The target is an Hpt domain-containing protein from Paracoccaceae.

Target sequence: MTVDVLRLDAREESLLDGDMIRVLRATLGHDMSQELMEDASFQLAERLSRLEQLVADHDLPGLHRLAHGLTGLAGQVGLMQLSSVSRALADCARRGDHVAVPAVAARLVRLGEESLFSLAGFID

Starting binder sequence: MTEEEKKEKKVKEFIEWMEKKFGQPLDERIIEVVRMMEGKMDAEDFAEYLPYFGKFLLKIYKREEAQ

Predicted starting complex, target first:
Amino acid sequence: MTVDVLRLDAREESLLDGDMIRVLRATLGHDMSQELMEDASFQLAERLSRLEQLVADHDLPGLHRLAHGLTGLAGQVGLMQLSSVSRALADCARRGDHVAVPAVAARLVRLGEESLFSLAGFID
Amino acid sequence: MTEEEKKEKKVKEFIEWMEKKFGQPLDERIIEVVRMMEGKMDAEDFAEYLPYFGKFLLKIYKREEAQ
Repeated sequence: MTVDVLRLDAREESLLDGDMIRVLRATLGHDMSQELMEDASFQLAERLSRLEQLVADHDLPGLHRLAHGLTGLAGQVGLMQLSSVSRALADCARRGDHVAVPAVAARLVRLGEESLFSLAGFID
Repeated sequence: MTEEEKKEKKVKEFIEWMEKKFGQPLDERIIEVVRMMEGKMDAEDFAEYLPYFGKFLLKIYKREEAQ
């Protein structure tokens, strides 16, 4: 996952691929792209807040669906690490891996908080 | 059905439903975003993504009507 020294300098300081945001802005224009990013931030936060309950309820189908939604939503706005960990959650939920699910979900929540903070930097 | 056929069906259903809801064709920029995400996601990710994007569009549309 971690890349060489050059990537560490550029990529470890950023959880967000700004190229995706630039594409959204070019496609939708400034105002609509801002609204999309604001809505994505809200939806990501809301969905992340439900993870702990779904884990506690042992709702693997719910976790699987929510994780796939997070994967796409995070990817849309360039949160590639968050997207990758979300896919890992979907995979372990699908497998019924009761040991991995709580661990991956906890990592997802922590990464999600950092990622949302990074996304806020692009929202006016 | 293949992965691509599943996604194409979802795109067509989404566009039809949204255009019926708005009473007008969707903006080509909106369709471009949908097609871009279709190309970046497998069918399962895409099926879970589209409802989020639809909710966003309905929110935008309602505000424009209220003005």

All structures and outcomes described here are computed predictions rather than laboratory measurements.

## Candidate 1: Val33Ile and Tyr49Lys

Val33, in the binder's second helix, rests against the target's Thr27 and Leu28, while Tyr49, in the third, hydrogen-bonds to target Gln76. Model output for Val33Ile with Tyr49Lys shows greatly impaired binding. The candidate cannot be placed reliably on the target, so its contacts are unknown and neither mutation can be singled out.

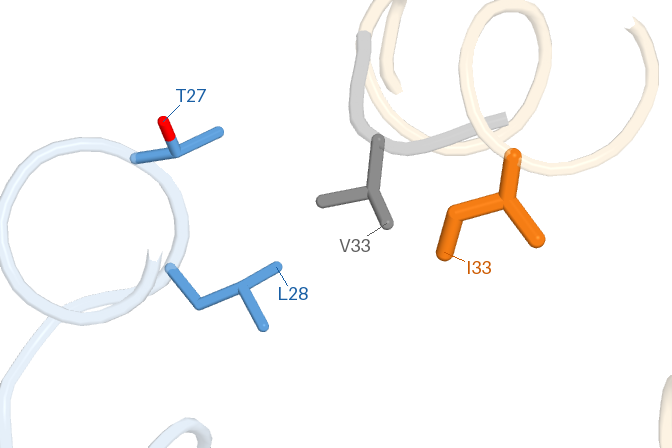
Val33Ile laid onto the earlier pose near target Thr27 and Leu28, with the old side chain gray, the new one orange and target residues blue. Only one of the repeated predictions is pictured each time, with dashes for its possible hydrogen bonds; the text counts only contacts that most of the models share.

## Candidate 2: Arg29Tyr

Binder Arg29, in the second helix, touches target Thr27 and Leu28 and hydrogen-bonds to the Leu28 backbone. In our computational screen, Arg29Tyr is predicted to weaken binding sharply. No dependable pose emerges. A stiff ring may be a poor substitute here for arginine's long, flexible chain.

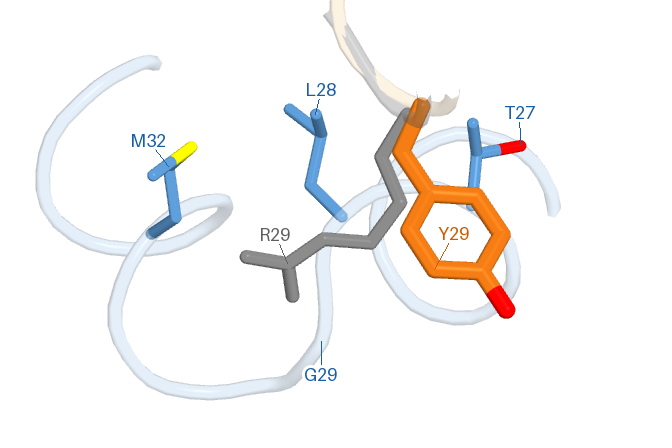
Arg29Tyr laid onto the earlier pose, near target Thr27, Leu28 and Met32.

## Candidate 3: Arg63Asn

Near the end of the binder's third helix, Arg63 forms a salt bridge with target Glu35. Our model estimates that Arg63Asn diminishes binding. Asparagine makes no lasting contact with the target, probably because it has neither the reach nor the positive charge to pair with the glutamate.

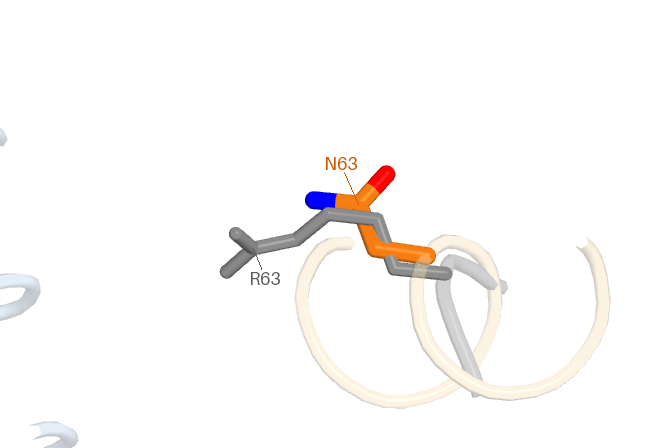
Arg63Asn, with the old binder laid onto the new pose and no target residue close enough to draw.

## Candidate 4: Glu32Ser

Binder Glu32, in the second helix, lies against target Thr27. Model output for Glu32Ser shows improved binding. Serine only grazes Thr27. Elsewhere, binder Tyr52 gains contact with target Arg47 and Gly69, while binder Asp42 loses its salt bridge to target Arg87.

The contacts offer no clear explanation, though shedding a negative charge may help against an acidic target. Glu32Ser is carried forward as the best design so far.

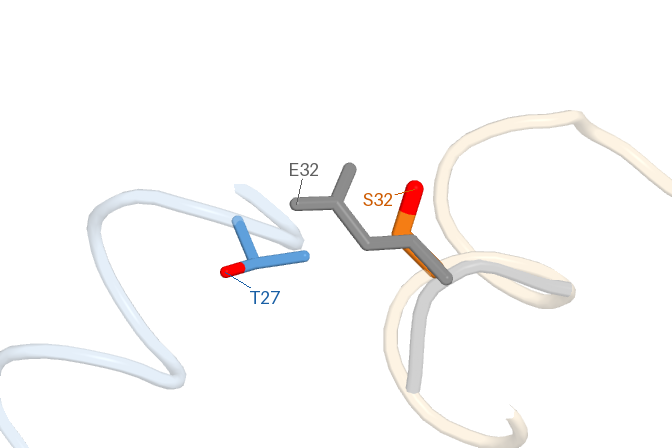
Glu32Ser beside target Thr27.

## Candidate 5: Val33Ile and Arg63Asp

Binder Val33 now touches target Leu24 and Leu28, and binder Arg63 still pairs with target Glu35. In our computational screen, Val33Ile with Arg63Asp is predicted to weaken binding. Ile33 meets Thr27 and Leu28, while Asp63 loses hold of the target. Given the result for Arg63Asn, the broken salt bridge is the likelier cause, and aspartate could also repel Glu35.

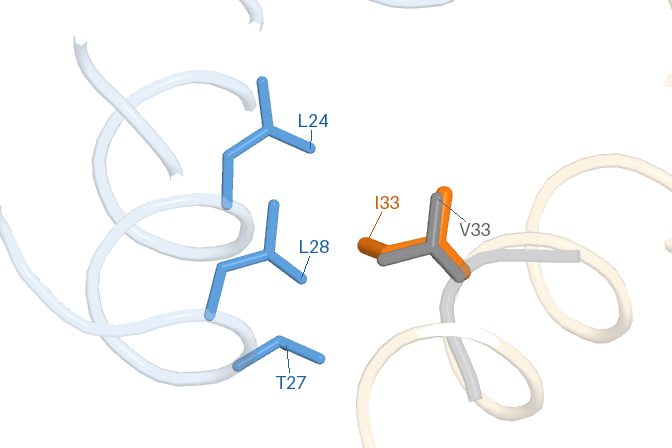
Val33Ile among target Leu24, Thr27 and Leu28.

## Candidate 6: Glu44Asp and Tyr49Lys

In the binder's third helix, Glu44 hydrogen-bonds to target His68, and Tyr49 covers target Gly72 and Gln76, hydrogen-bonding to the latter. Our model estimates that Glu44Asp with Tyr49Lys greatly diminishes binding. The pose is too uncertain to read. Both candidates containing Lys49 have behaved this way, suggesting that a positive charge is unwelcome on this uncharged patch, although neither tests it alone.

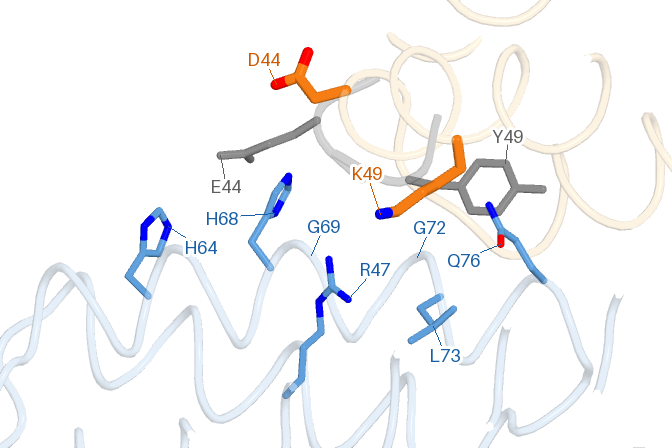
Tyr49Lys and Glu44Asp with target His64, His68, Gly72 and Gln76.

## Candidate 7: Tyr49Thr and Tyr52Asn

Binder Tyr49 sits over target Gly72 and Gln76. One turn along, Tyr52 touches target Gln43, Arg47, Gly69 and Leu73, with hydrogen bonds to the first two. Model output for Tyr49Thr with Tyr52Asn shows impaired binding relative to the best design so far.

The binder shifts, leaving Thr49 against target Gly75 and Gln76, and Asn52 against Gly72. Binder Lys40 gains a salt bridge to target Asp17, but binder Arg29 lets go of target Leu28. The new contacts may not make up for those lost, and the two mutations cannot be separated.

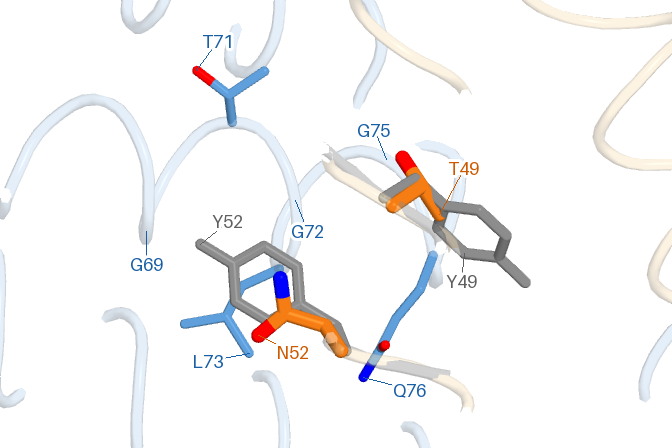
Tyr52Asn and Tyr49Thr near target Gly72, Gly75 and Gln76, with the old binder laid onto the new pose.

## Candidate 8: Lys40Trp and Phe56Tyr

Lys40, at the end of the binder's second helix, touches target Met20. Phe56, in the third, nestles against target Glu35, Leu36 and Asp39. In our computational screen, Lys40Trp with Phe56Tyr is predicted to weaken binding severely. There is no trustworthy pose to inspect. Both mutations add bulk, so crowding at either site is plausible.

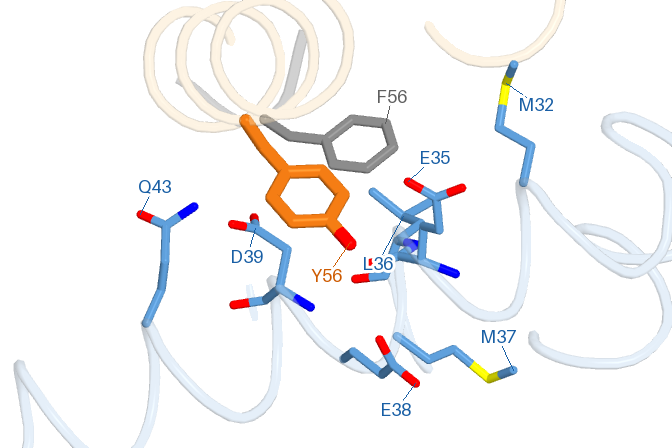
Phe56Tyr laid onto the earlier pose, near target Met32, Glu35, Leu36 and Asp39.

## Candidate 9: Asp45Glu and Tyr49Thr

Asp45, early in the binder's third helix, hydrogen-bonds to target His68, touches Thr71 and forms a salt bridge with Arg87. Binder Tyr49 still covers target Gly72 and Gln76. Our model estimates that Asp45Glu with Tyr49Thr boosts binding.

Glu45 hydrogen-bonds to target Ser83, and Thr49 settles against Gly75 and Gln76. Binder Met36 gains target Leu24 and binder Lys40 pairs with target Asp17, although binder Arg29 and Glu44 lose some packing. Glycines leave a helix surface open, so a compact threonine may let the binder sit more snugly. Neither mutation is isolated, and both join Ser32 in the best design so far.

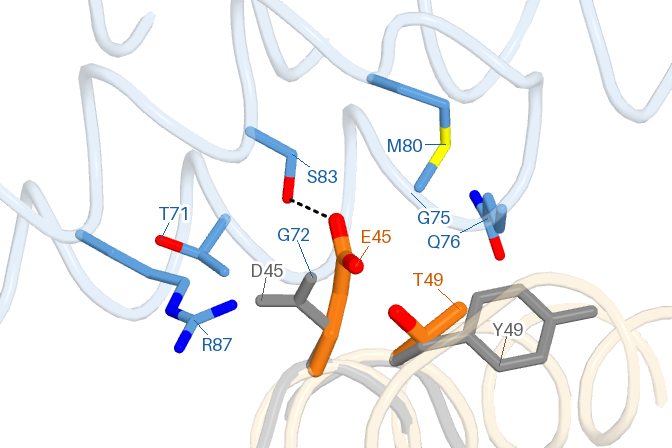
Tyr49Thr and Asp45Glu near target Gly75, Gln76, Ser83 and Arg87, with the old binder laid onto the new pose.

## Candidate 10: Phe56Trp

Binder Phe56 lies against target Met32, Glu35, Leu36 and Asp39. Model output for Phe56Trp shows impaired binding. Tryptophan touches the same residues, so the contacts do not explain the loss. Its larger ring system may simply fit this surface less well.

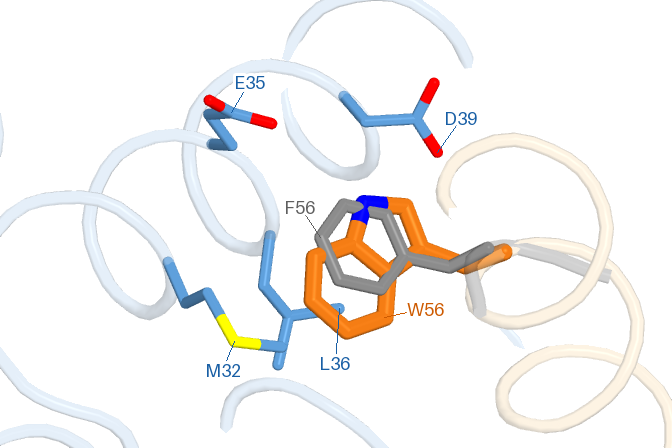
Phe56Trp against target Met32, Glu35, Leu36 and Asp39.

## Candidate 11: Phe56Trp and Lys59Arg

One turn beyond Phe56 and its patch around target Leu36, binder Lys59 forms a salt bridge with target Asp39. In our computational screen, Phe56Trp with Lys59Arg is predicted to weaken binding. Both new residues keep the old partners, and binder Met41 gains target Met80. Tryptophan was unfavorable by itself, so it probably accounts for this result too.

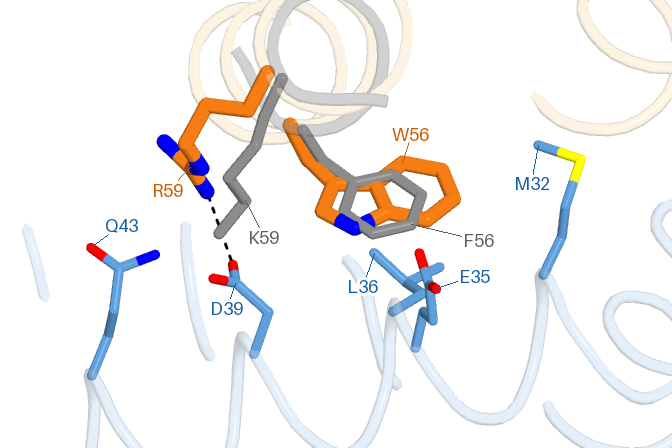
Phe56Trp and Lys59Arg near target Glu35, Leu36 and Asp39.

## Candidate 12: Val33Phe and Glu48Met

Binder Val33 sits among target Leu24, Thr27 and Leu28. Glu48, in the binder's third helix, touches target Thr71 and hydrogen-bonds to His68. Our model estimates that Val33Phe with Glu48Met greatly diminishes binding.

Phe33 meets target Val23 and Leu24, giving up Thr27 and Leu28. Met48 keeps its neighbors but loses the hydrogen bond, and binder Phe56 slips off target Asp39. An oversized ring, the missing polar interaction or both could be responsible.

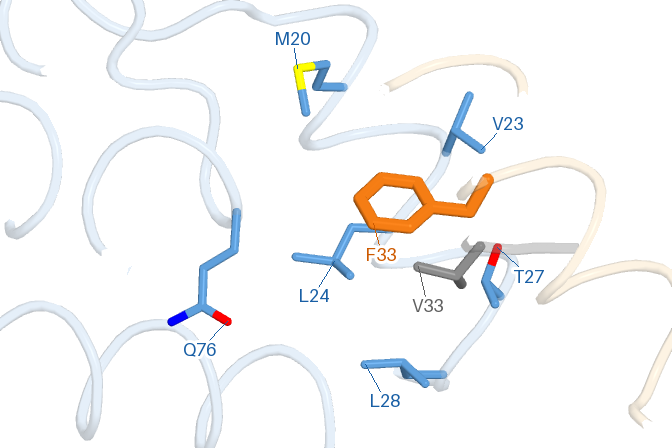
Val33Phe near target Val23, Leu24, Thr27 and Leu28.

## Candidate 13: Pro51Glu and Tyr52Ser

Pro51, within the binder's third helix, has no persistent target contact, while Tyr52 now rests on target Gly69, Gly72 and Leu73. Model output for Pro51Glu with Tyr52Ser shows improved binding.

Glu51 also stays clear of the target. Ser52 touches target Gly72 and hydrogen-bonds to Gln76, a bond that Asn52 did not make in candidate 7, and binder Met41 gains target Met80. Serine may suit this close approach, and removing proline may steady the helix by restoring a backbone hydrogen-bond donor. Their shares are unknown, and both enter the best design so far.

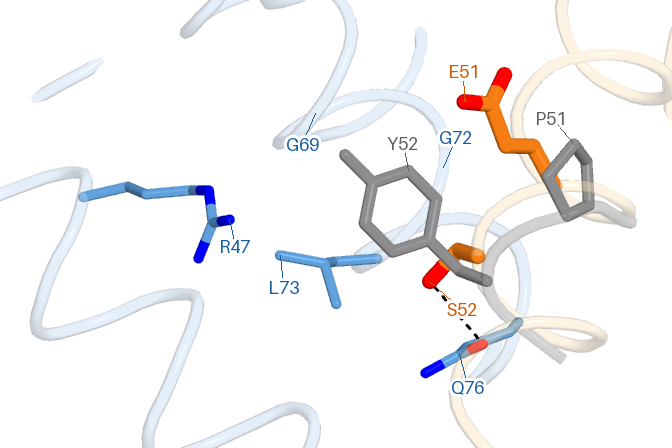
Tyr52Ser and Pro51Glu near target Gly69, Gly72, Leu73 and Gln76.

## Candidate 14: Val33Ile

Binder Val33 still contacts target Leu24, Thr27 and Leu28. In our computational screen, Val33Ile alone is predicted to leave binding essentially unchanged, and it is not retained. Isoleucine keeps those partners, and binder Glu45 gains a salt bridge to target Arg87. The site seems to tolerate an extra carbon, which points toward the accompanying mutations in candidates 1 and 5, though those had different backgrounds.

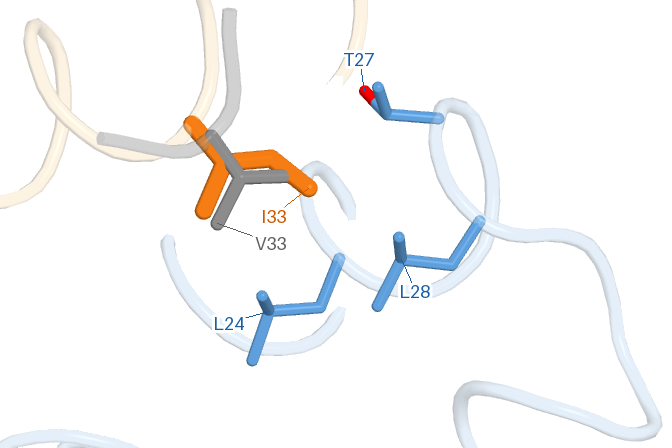
Val33Ile beside target Leu24, Thr27 and Leu28.

## Candidate 15: Arg29His and Phe56Met

Binder Arg29 now touches only target Thr27, while Phe56 spans target Met32, Glu35, Leu36 and Asp39. Our model estimates that Arg29His with Phe56Met greatly diminishes binding. His29 keeps Thr27, but Met56 loses Met32 and Glu35. A flexible chain probably covers this patch less well than a flat ring. Histidine may contribute too, since tyrosine at position 29 was also unfavorable.

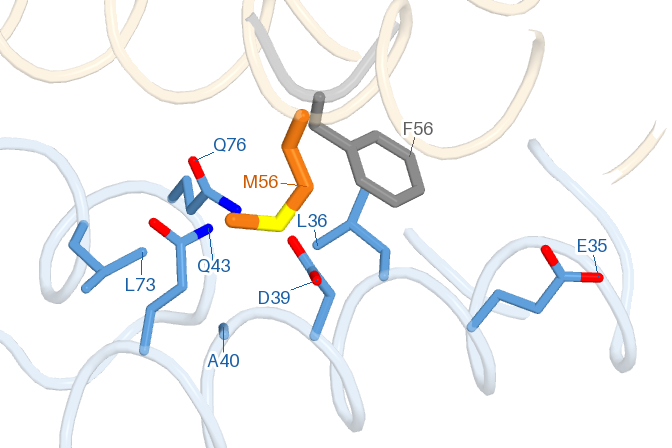
Phe56Met near target Glu35, Leu36 and Asp39.

## Candidate 16: Ile60Gln

Ile60, late in the binder's third helix, just brushes target Glu35. Model output for Ile60Gln shows essentially unaltered binding, and the mutation is not kept. Glutamine hydrogen-bonds to Glu35, and binder Ser52 gains target Leu73. A hydrogen bond at the edge of an interface may add little because water can satisfy the same groups.

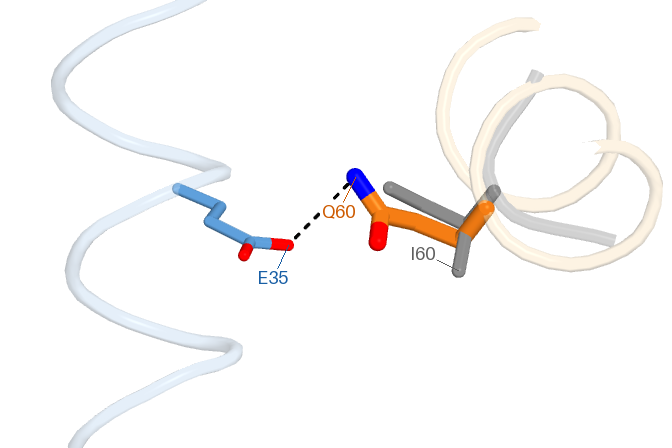
Ile60Gln beside target Glu35.

## Candidate 17: Lys59Arg and Ile60Gln

Binder Lys59 pairs with target Asp39, and Ile60 lightly touches target Glu35. In our computational screen, Lys59Arg with Ile60Gln is predicted to leave binding about the same, so neither is adopted. Arg59 preserves the salt bridge and Gln60 again hydrogen-bonds to Glu35. Either positive side chain appears to serve at position 59.

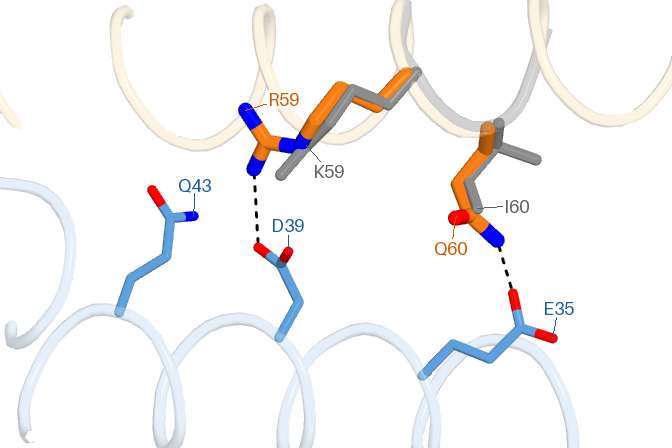
Lys59Arg and Ile60Gln near target Glu35, Asp39 and Gln43.

## Candidate 18: Lys10Leu and Val33Ile

Lys10, in the binder's first helix, has no regular contact with the target, whereas Val33 touches target Leu24, Thr27 and Leu28. Our model estimates that Lys10Leu with Val33Ile makes no real difference to binding, and neither is kept. Leu10 remains off the interface and Ile33 retains valine's partners, which probably explains the lack of change.

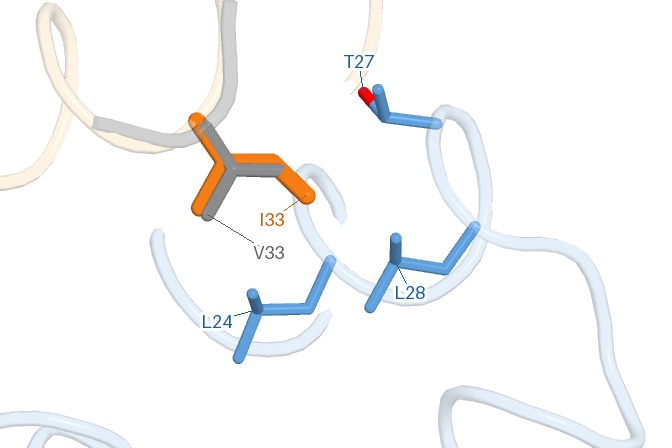
Val33Ile against target Leu24, Thr27 and Leu28.

## What the predictions favor

The best design overall is candidate 13, carrying Glu32Ser, Asp45Glu, Tyr49Thr, Pro51Glu and Tyr52Ser. It is predicted to bind far better than the starting design, with a confidently modelled interface.

Final binder sequence: MTEEEKKEKKVKEFIEWMEKKFGQPLDERIISVVRMMEGKMDAEEFAETLESFGKFLLKIYKREEAQ

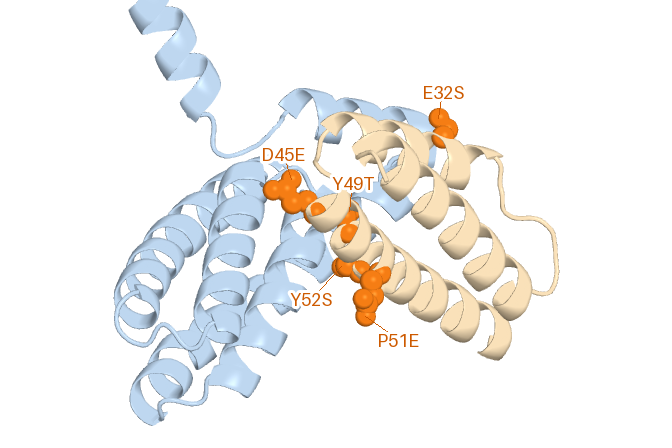
The whole final complex, with the target pale blue, the binder pale orange and side chains that differ from the start shown as orange spheres.

Along the binder's second helix, the predictions favor modest nonpolar side chains facing target Met20, Val23, Leu24 and Leu28. Valine or isoleucine serves at position 33, alongside the untested Met36 and Met37. Arginine is preferred at 29, and serine over glutamate at 32.

In the third helix, the favored design places small polar residues, Thr49 and Ser52, against target Gly72, Gly75 and Gln76, with no proline at 51, though these changes all came in pairs. Binder Phe53 and Phe56 cover target Leu36, and no replacement tried at 56 appears in a candidate that matches the phenylalanine design.

Complementary charges surround this core. Binder Lys40, Lys59 and Arg63 meet target Asp17, Asp39 and Glu35, respectively, and arginine also serves at 59. Binder Asp42 and Glu44 pair with target Arg87, and binder Glu48 hydrogen-bonds to target His68.

The clearest things to avoid in the binder are tyrosine at 29, tryptophan at 56 and loss of the positive charge at 63. On the weaker evidence of paired mutations, the predictions also disfavor lysine at 49, large rings at 33 or 40, and methionine at 48 or 56.